The target was ribosome-binding factor A from Verrucomicrobiota, or possibly one domain of it. The site combined two strands and a loop with parts of nearby helices. All structures and binding effects here were computed, and experiments would be needed to confirm them.

Target sequence: MQSLRHQRVRELIKRESGDLLRSHLPLESFGLVSVHEVFVSGDLKHAKVLLGHVGKVEQRSKAEGYLQQHRGTLQQEMSHRVQLKYSPLVRFTFDDSIAMGNNVLDIIEEIEQSGDLET

Starting minibinder, 94 residues: SKIVEISLNFYYEDDSLENFTVDFDLDGRDVELTVEKISPGIYTLTMRATLPDGSDAAEIKKAYRFFKRFLRLFEAYLSDRVDFDLNDIRIRVN

Structure prediction before any mutation:
Amino acid sequence: MQSLRHQRVRELIKRESGDLLRSHLPLESFGLVSVHEVFVSGDLKHAKVLLGHVGKVEQRSKAEGYLQQHRGTLQQEMSHRVQLKYSPLVRFTFDDSIAMGNNVLDIIEEIEQSGDLET
Amino acid sequence: SKIVEISLNFYYEDDSLENFTVDFDLDGRDVELTVEKISPGIYTLTMRATLPDGSDAAEIKKAYRFFKRFLRLFEAYLSDRVDFDLNDIRIRVN
């Protein structure tokens, strides 16, 4: 069971990473990039930030390239924004299946719910 | 060709949200998502998608499913400080 402090750190990282990425990835150039979920390790030393994207394919590729090229700078800024006793190592990963629901099961469920509205 | 317009008004406390438009391709269709402030704290989110000629209800349902999924991403983009009411979604075909 995760502690209240662990939950608060997760929510802080979610908020600050969202704000950080909005400043680095202007919507007009990169499309919409949002933080869908954050996982923080039990010792608070690592965080995985799952991202969703809405936009064109080239905008998605541009955002992925930016995040990889500027990993060090983004980490430094996250460390300033998340002023904890020790700053977690943060990784950003796009996962469209979570945010966009593009997997086959989600599509089938949505179609079945739409068809059942007749009752 | 026809255009389906799906829209939703929402309240967002942070008045700093600026109007914006995102264009993208959804399954071969041009899609435009627009957020516009209509009064302090009140915004309209509108999705406009081009439908192929002879489109049926299935294509409108696809657009509606995408719009609902976009709302989840957009809620996260707004730091979960918004509460979208799916019952207030309006659909218009032009």

Each trial changed the parent, meaning the best binder so far. The binder faced the target mainly with its second strand and first helix.

## Trial 1

Asp23Leu changed a binder strand residue that grazed target Gly55, Lys56 and Gln59. Arg69Ile replaced a helix residue that touched target Gly101 and hydrogen-bonded to the Asp106 backbone. The pair was predicted to be tolerated, and the parent stayed. In a shifted pose, Leu23 made a backbone hydrogen bond with target Lys56 and Ile69 met Ile108, perhaps offsetting the lost contacts.

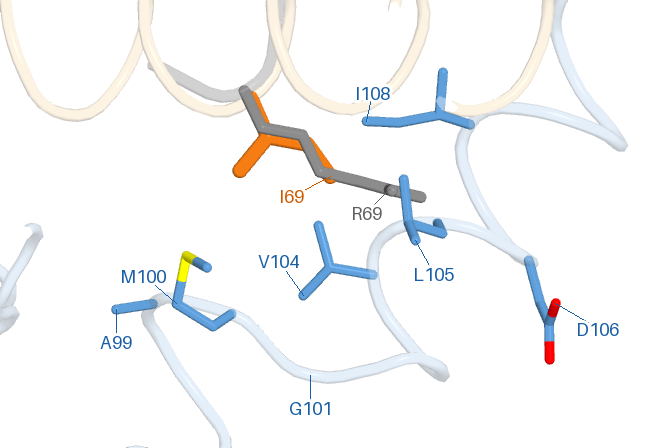
Arg69Ile near target Gly101, Asp106 and Ile108, with the old side chain gray, the new one orange and target residues blue. Only one of the repeated predictions is pictured each time, with dashes for its possible hydrogen bonds; the discussion ignores those that don't recur across predictions.

## Trial 2

Phe20Glu and Val22Arg changed the binder strand, where Phe20 lay against target Leu27 and Val22 brushed Leu27, Val54 and Gly55. The variant scored far below the parent, with no reliable placement. Charged groups probably suited this nonpolar patch poorly.

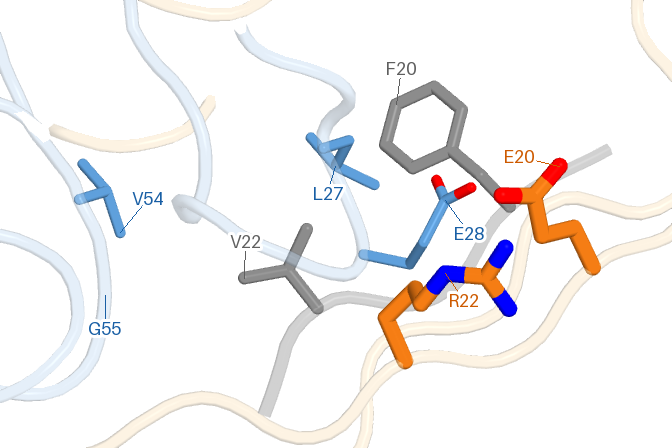
Phe20Glu and Val22Arg near target Leu27, Val54 and Gly55.

## Trial 3

Phe20His replaced the ring on target Leu27, and Phe70Lys a helix ring on target Leu32 and Val54. The model made binding much less likely and gave no dependable pose. Either polar replacement could have left greasy target side chains uncovered.

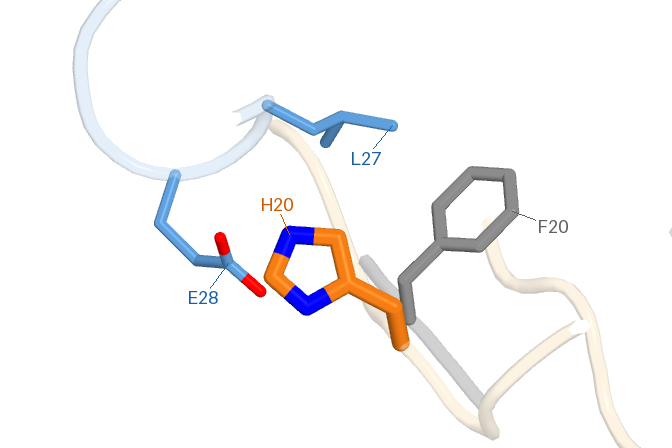
Phe20His near target Leu27 and Glu28, with the variant overlaid on the parent's pose.

## Trial 4

Arg72Glu changed a helix residue without a stable target contact. Tyr77Thr shortened one that lay against target Arg22, Leu27, Leu32 and Ser34. Together they were predicted to be very damaging, and the pose became uncertain. Losing the broad ring was a plausible cause, though the charge reversal may have contributed.

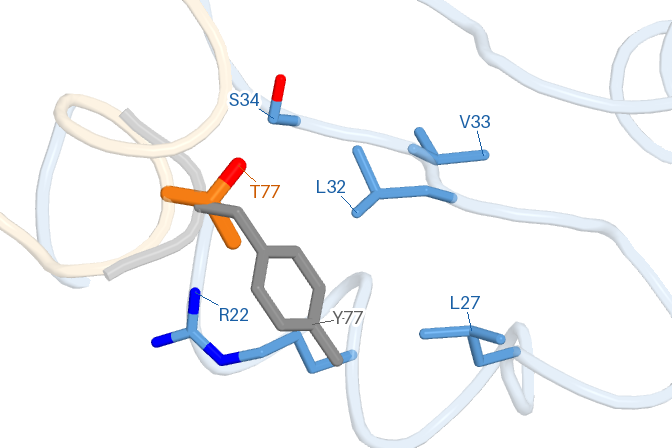
Tyr77Thr near target Arg22, Leu27 and Leu32, with the variant overlaid on the parent's pose.

## Trial 5

Phe24Ile replaced a strand ring on target Val54 and Gly55, and Phe74Val a helix ring on target Leu32. The pair was expected to hurt, and no trustworthy pose emerged. Both side chains stayed nonpolar, so shape may have mattered.

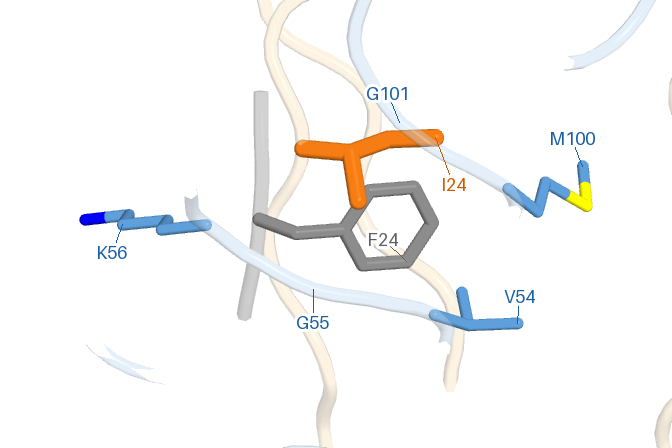
Phe24Ile near target Val54, Gly55 and Lys56.

## Trial 6

Leu73Met changed a helix residue that touched target Gly52 and Ala99 and hydrogen-bonded to Ser34 through its backbone. The modelled interaction was about unchanged, so the parent stayed. Met73 reached target Gly52, His53, Val54 and Met100, but the pose moved and contacts with Ser34 were lost. The flexible side chain apparently traded one fit for another.

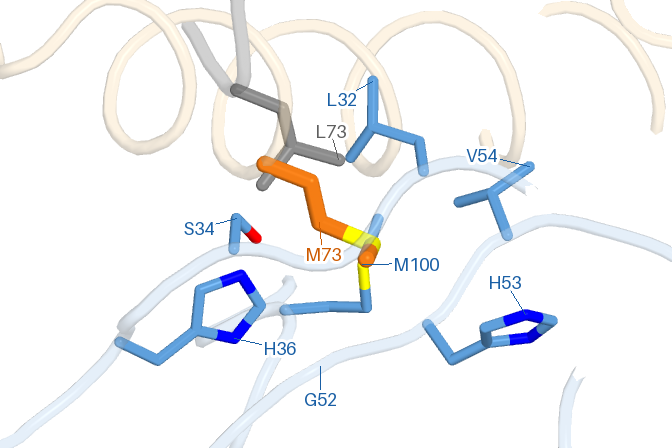
Leu73Met near target Gly52, His53, Val54 and Met100.

## Trial 7

Phe24Thr put a small polar residue in place of the ring on target Val54 and Gly55. The modelled interaction got stronger, and this design became the parent. In a shifted pose, Thr24 kept both contacts and added a hydrogen bond to the Gly55 backbone. Glycine leaves its backbone accessible, which probably suited a short side chain bearing a hydroxyl.

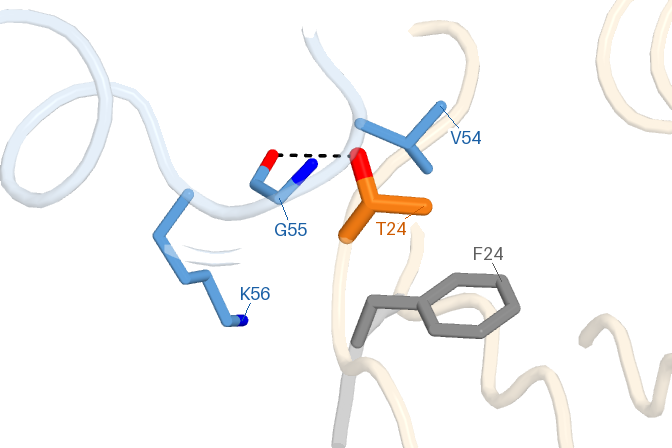
Phe24Thr near target Val54 and Gly55.

## Trial 8

Thr24Leu removed that hydroxyl, while Leu73Val shortened the helix residue on target Gly52. The variant scored far below the parent and could not be placed with confidence. Leucine cannot make a side-chain hydrogen bond to Gly55, and valine may have fitted the helix site poorly.

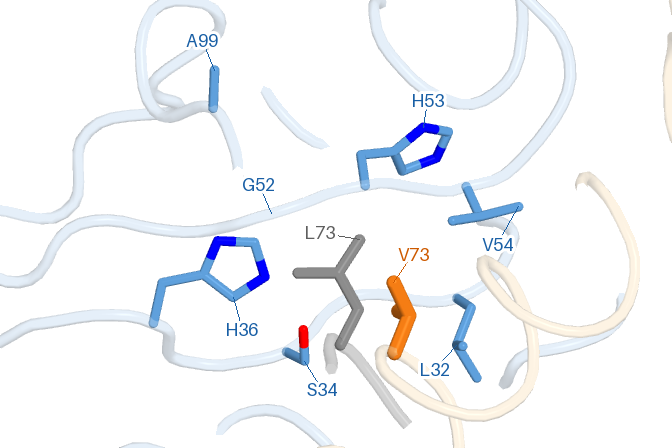
Leu73Val near target Ser34, Gly52 and Val54.

## Trial 9

Val22Ile enlarged a strand residue now resting on target Leu27 and Val54. Ser79Gly changed a loop residue that skimmed target Arg22. The pair was predicted to be advantageous and was carried forward. The pose shifted and Ile22 also reached target Leu32, while Gly79 remained marginal. Fuller nonpolar packing may have helped, as might a more flexible loop.

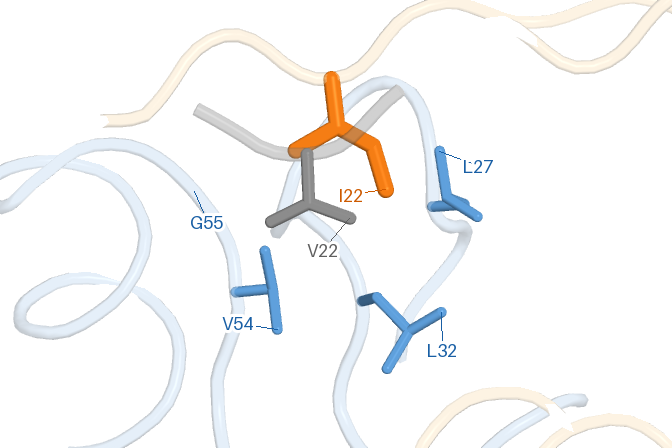
Val22Ile near target Leu27, Leu32 and Val54.

## Trial 10

Ala76Leu enlarged a helix residue in light contact with target Arg22, Ser34 and Val35. Tyr77Glu replaced the ring on Arg22, Leu27 and Leu32. These were expected to hurt badly, and left no credible pose. Glutamate probably could not cover the target's leucines, and Leu76 may have crowded the surface.

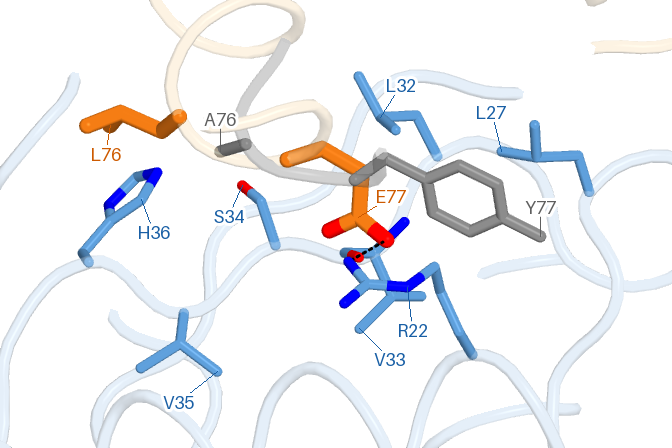
Ala76Leu and Tyr77Glu near target Arg22, Leu27, Leu32 and Ser34.

## Trial 11

Leu33Ile changed a third-strand residue that grazed target Val54, and Arg69Tyr a helix residue by now without a steady target contact. The variant was more likely to bind, by the model, and became the parent. Ile33 still only grazed Val54, and Tyr69 brushed target Gly52, Val54 and Ile98. The pose moved, and binder Ile22 left Leu32. These faint contacts did not clearly explain the gain.

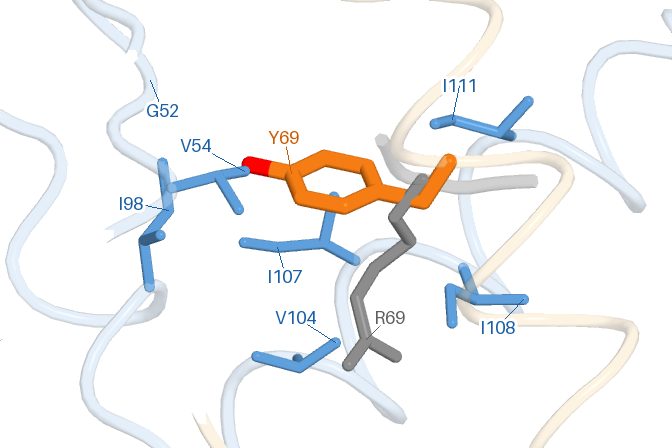
Arg69Tyr near target Gly52, Val54 and Ile98.

## Trial 12

Phe20Gln and Tyr77Thr replaced two binder rings that shared target Leu27. The modelled interaction got much weaker. Gln20 hardly reached Leu27, and Thr77 lost it while keeping Arg22 and Leu32. A hydrogen bond from Thr77 to target Ser34 apparently could not make up for uncovering the leucine.

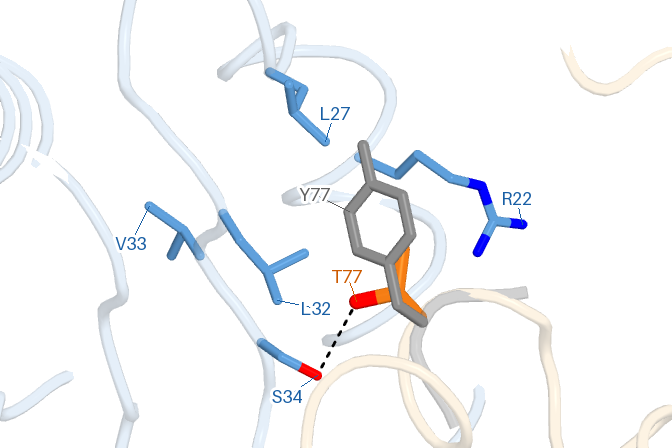
Tyr77Thr near target Arg22, Leu27, Leu32 and Ser34.

## Trial 13

Ile22His changed the strand residue on target Leu27 and Val54, and Arg65Glu a helix residue with no lasting target contact. The result scored far below the parent. In a shifted pose, His22 kept Leu27 but swapped packing on Val54 for a hydrogen bond to its backbone, while Glu65 skimmed target Leu105. A polar ring may have suited this spot poorly, though the charge reversal was not tested alone.

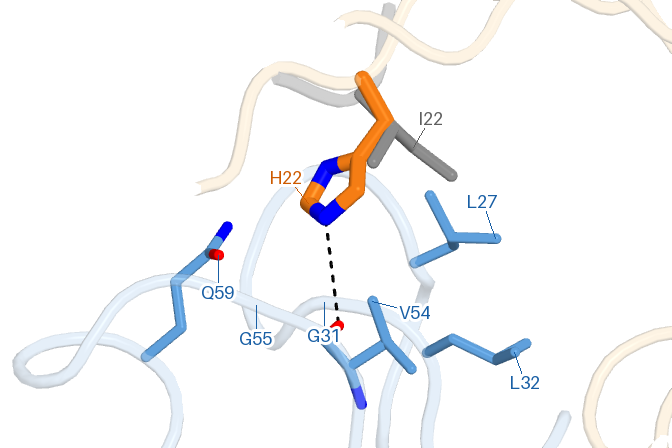
Ile22His near target Leu27 and Val54.

## Trial 14

Phe70His replaced the ring on target Leu32 and Val54, and Phe74Val one now only brushing Leu32. The pair was predicted to be severely damaging. His70 kept only Val54, while Val74 settled against Leu32. The pose shifted, adding a salt bridge from binder Asp30 to target Lys56 but loosening binder Thr24 and Leu73. The smaller replacements probably disturbed the central packing.

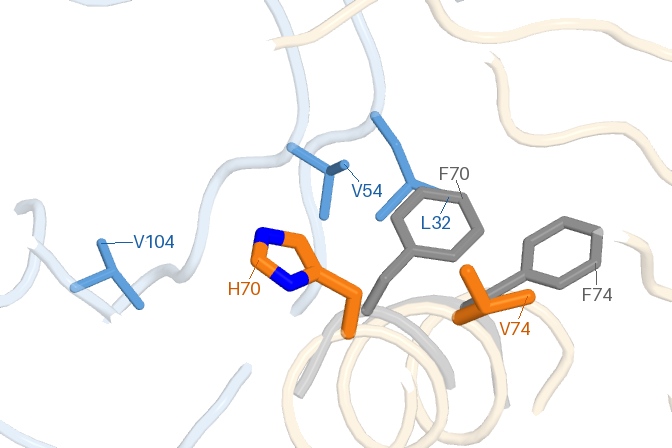
Phe70His and Phe74Val near target Leu32 and Val54.

## Trial 15

Phe66Thr changed a helix residue that only just touched target Val54. The variant was less likely to bind, by the model. Thr66 had no stable target contact, and the pose moved. So faint a contact hardly explained the loss, and the ring may instead have supported the binder's own fold.

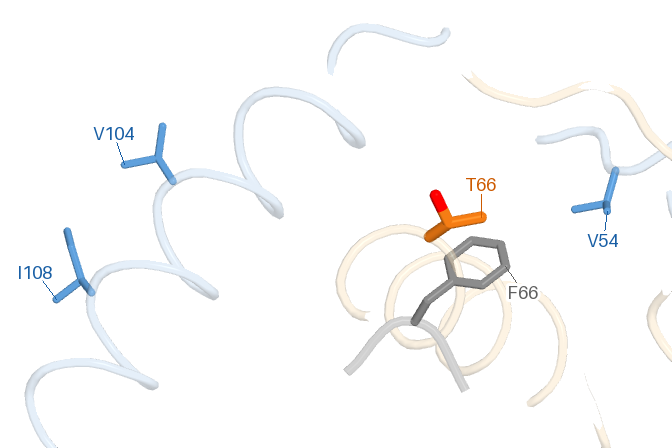
Phe66Thr near target Val54, Val104 and Ile108.

## Trial 16

Leu73Met changed the residue on target Ser34 and Gly52, and Tyr77Arg the ring on Arg22, Leu27 and Leu32. The modelled interaction became far weaker. Both made extra contacts, including hydrogen bonds from Arg77 to the target Leu25 and Val33 backbones, although binder Ile22 lost Leu27. Since Leu73Met alone was tolerated in an earlier parent, suspicion fell on Arg77, a positive charge beside target Arg22.

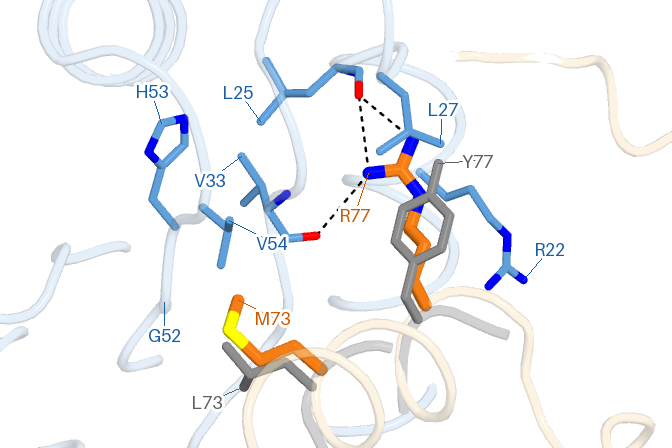
Leu73Met and Tyr77Arg near target Arg22, Leu25, Val33 and Gly52.

## Trial 17

Phe20Pro replaced the strand ring on target Leu27, and Phe66Gln the helix ring grazing target Val54. The pair was expected to hurt greatly. Pro20 still touched Leu27, while Gln66 made no steady target contact. Proline lacks a backbone NH and may have disrupted the strand, and losing Phe66 had already been unfavorable alone.

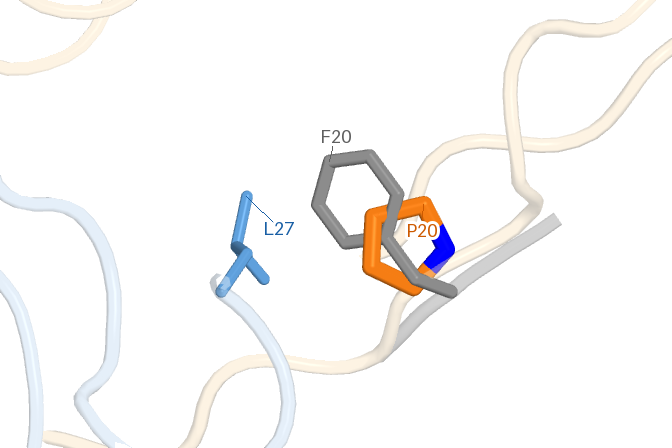
Phe20Pro near target Leu27, with the parent overlaid on the new pose.

## The final design and its interface

The best design came from trial 11 and carried Val22Ile, Phe24Thr, Leu33Ile, Arg69Tyr and Ser79Gly. It scored far above the start, with a confidently predicted interface.

Final sequence: SKIVEISLNFYYEDDSLENFTIDTDLDGRDVEITVEKISPGIYTLTMRATLPDGSDAAEIKKAYRFFKYFLRLFEAYLGDRVDFDLNDIRIRVN

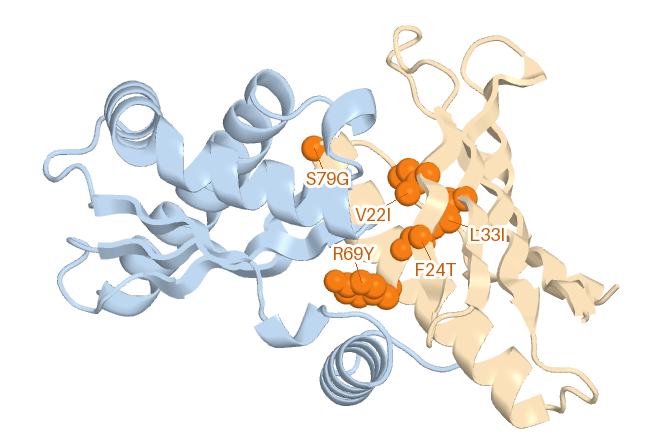
The whole final complex, with the target pale blue, the binder pale orange and side chains differing from the start as orange spheres.

The predictions favored nonpolar cover for target Leu27, Leu32 and Val54, supplied by binder Phe20, Ile22, Phe70 and Tyr77. Position 73 accepted leucine or methionine beside target Gly52. Around this patch, the binder backbone hydrogen-bonded to target Lys56 from Asp23, to Ser34 from Leu73 and Tyr77, and to Arg22 from Ala76 and Tyr77.

The clearest single-change lessons were a preference for small, hydroxyl-bearing threonine at binder position 24, beside the target Gly55 backbone, and for keeping phenylalanine at 66. The predictions disfavored charged or more polar replacements at 20, 22, 70 and 77, proline at 20, and valine at 73 or 74, although all of these were tested only in pairs. Extra hydrogen bonds or salt bridges did not rescue variants that disturbed the nonpolar packing.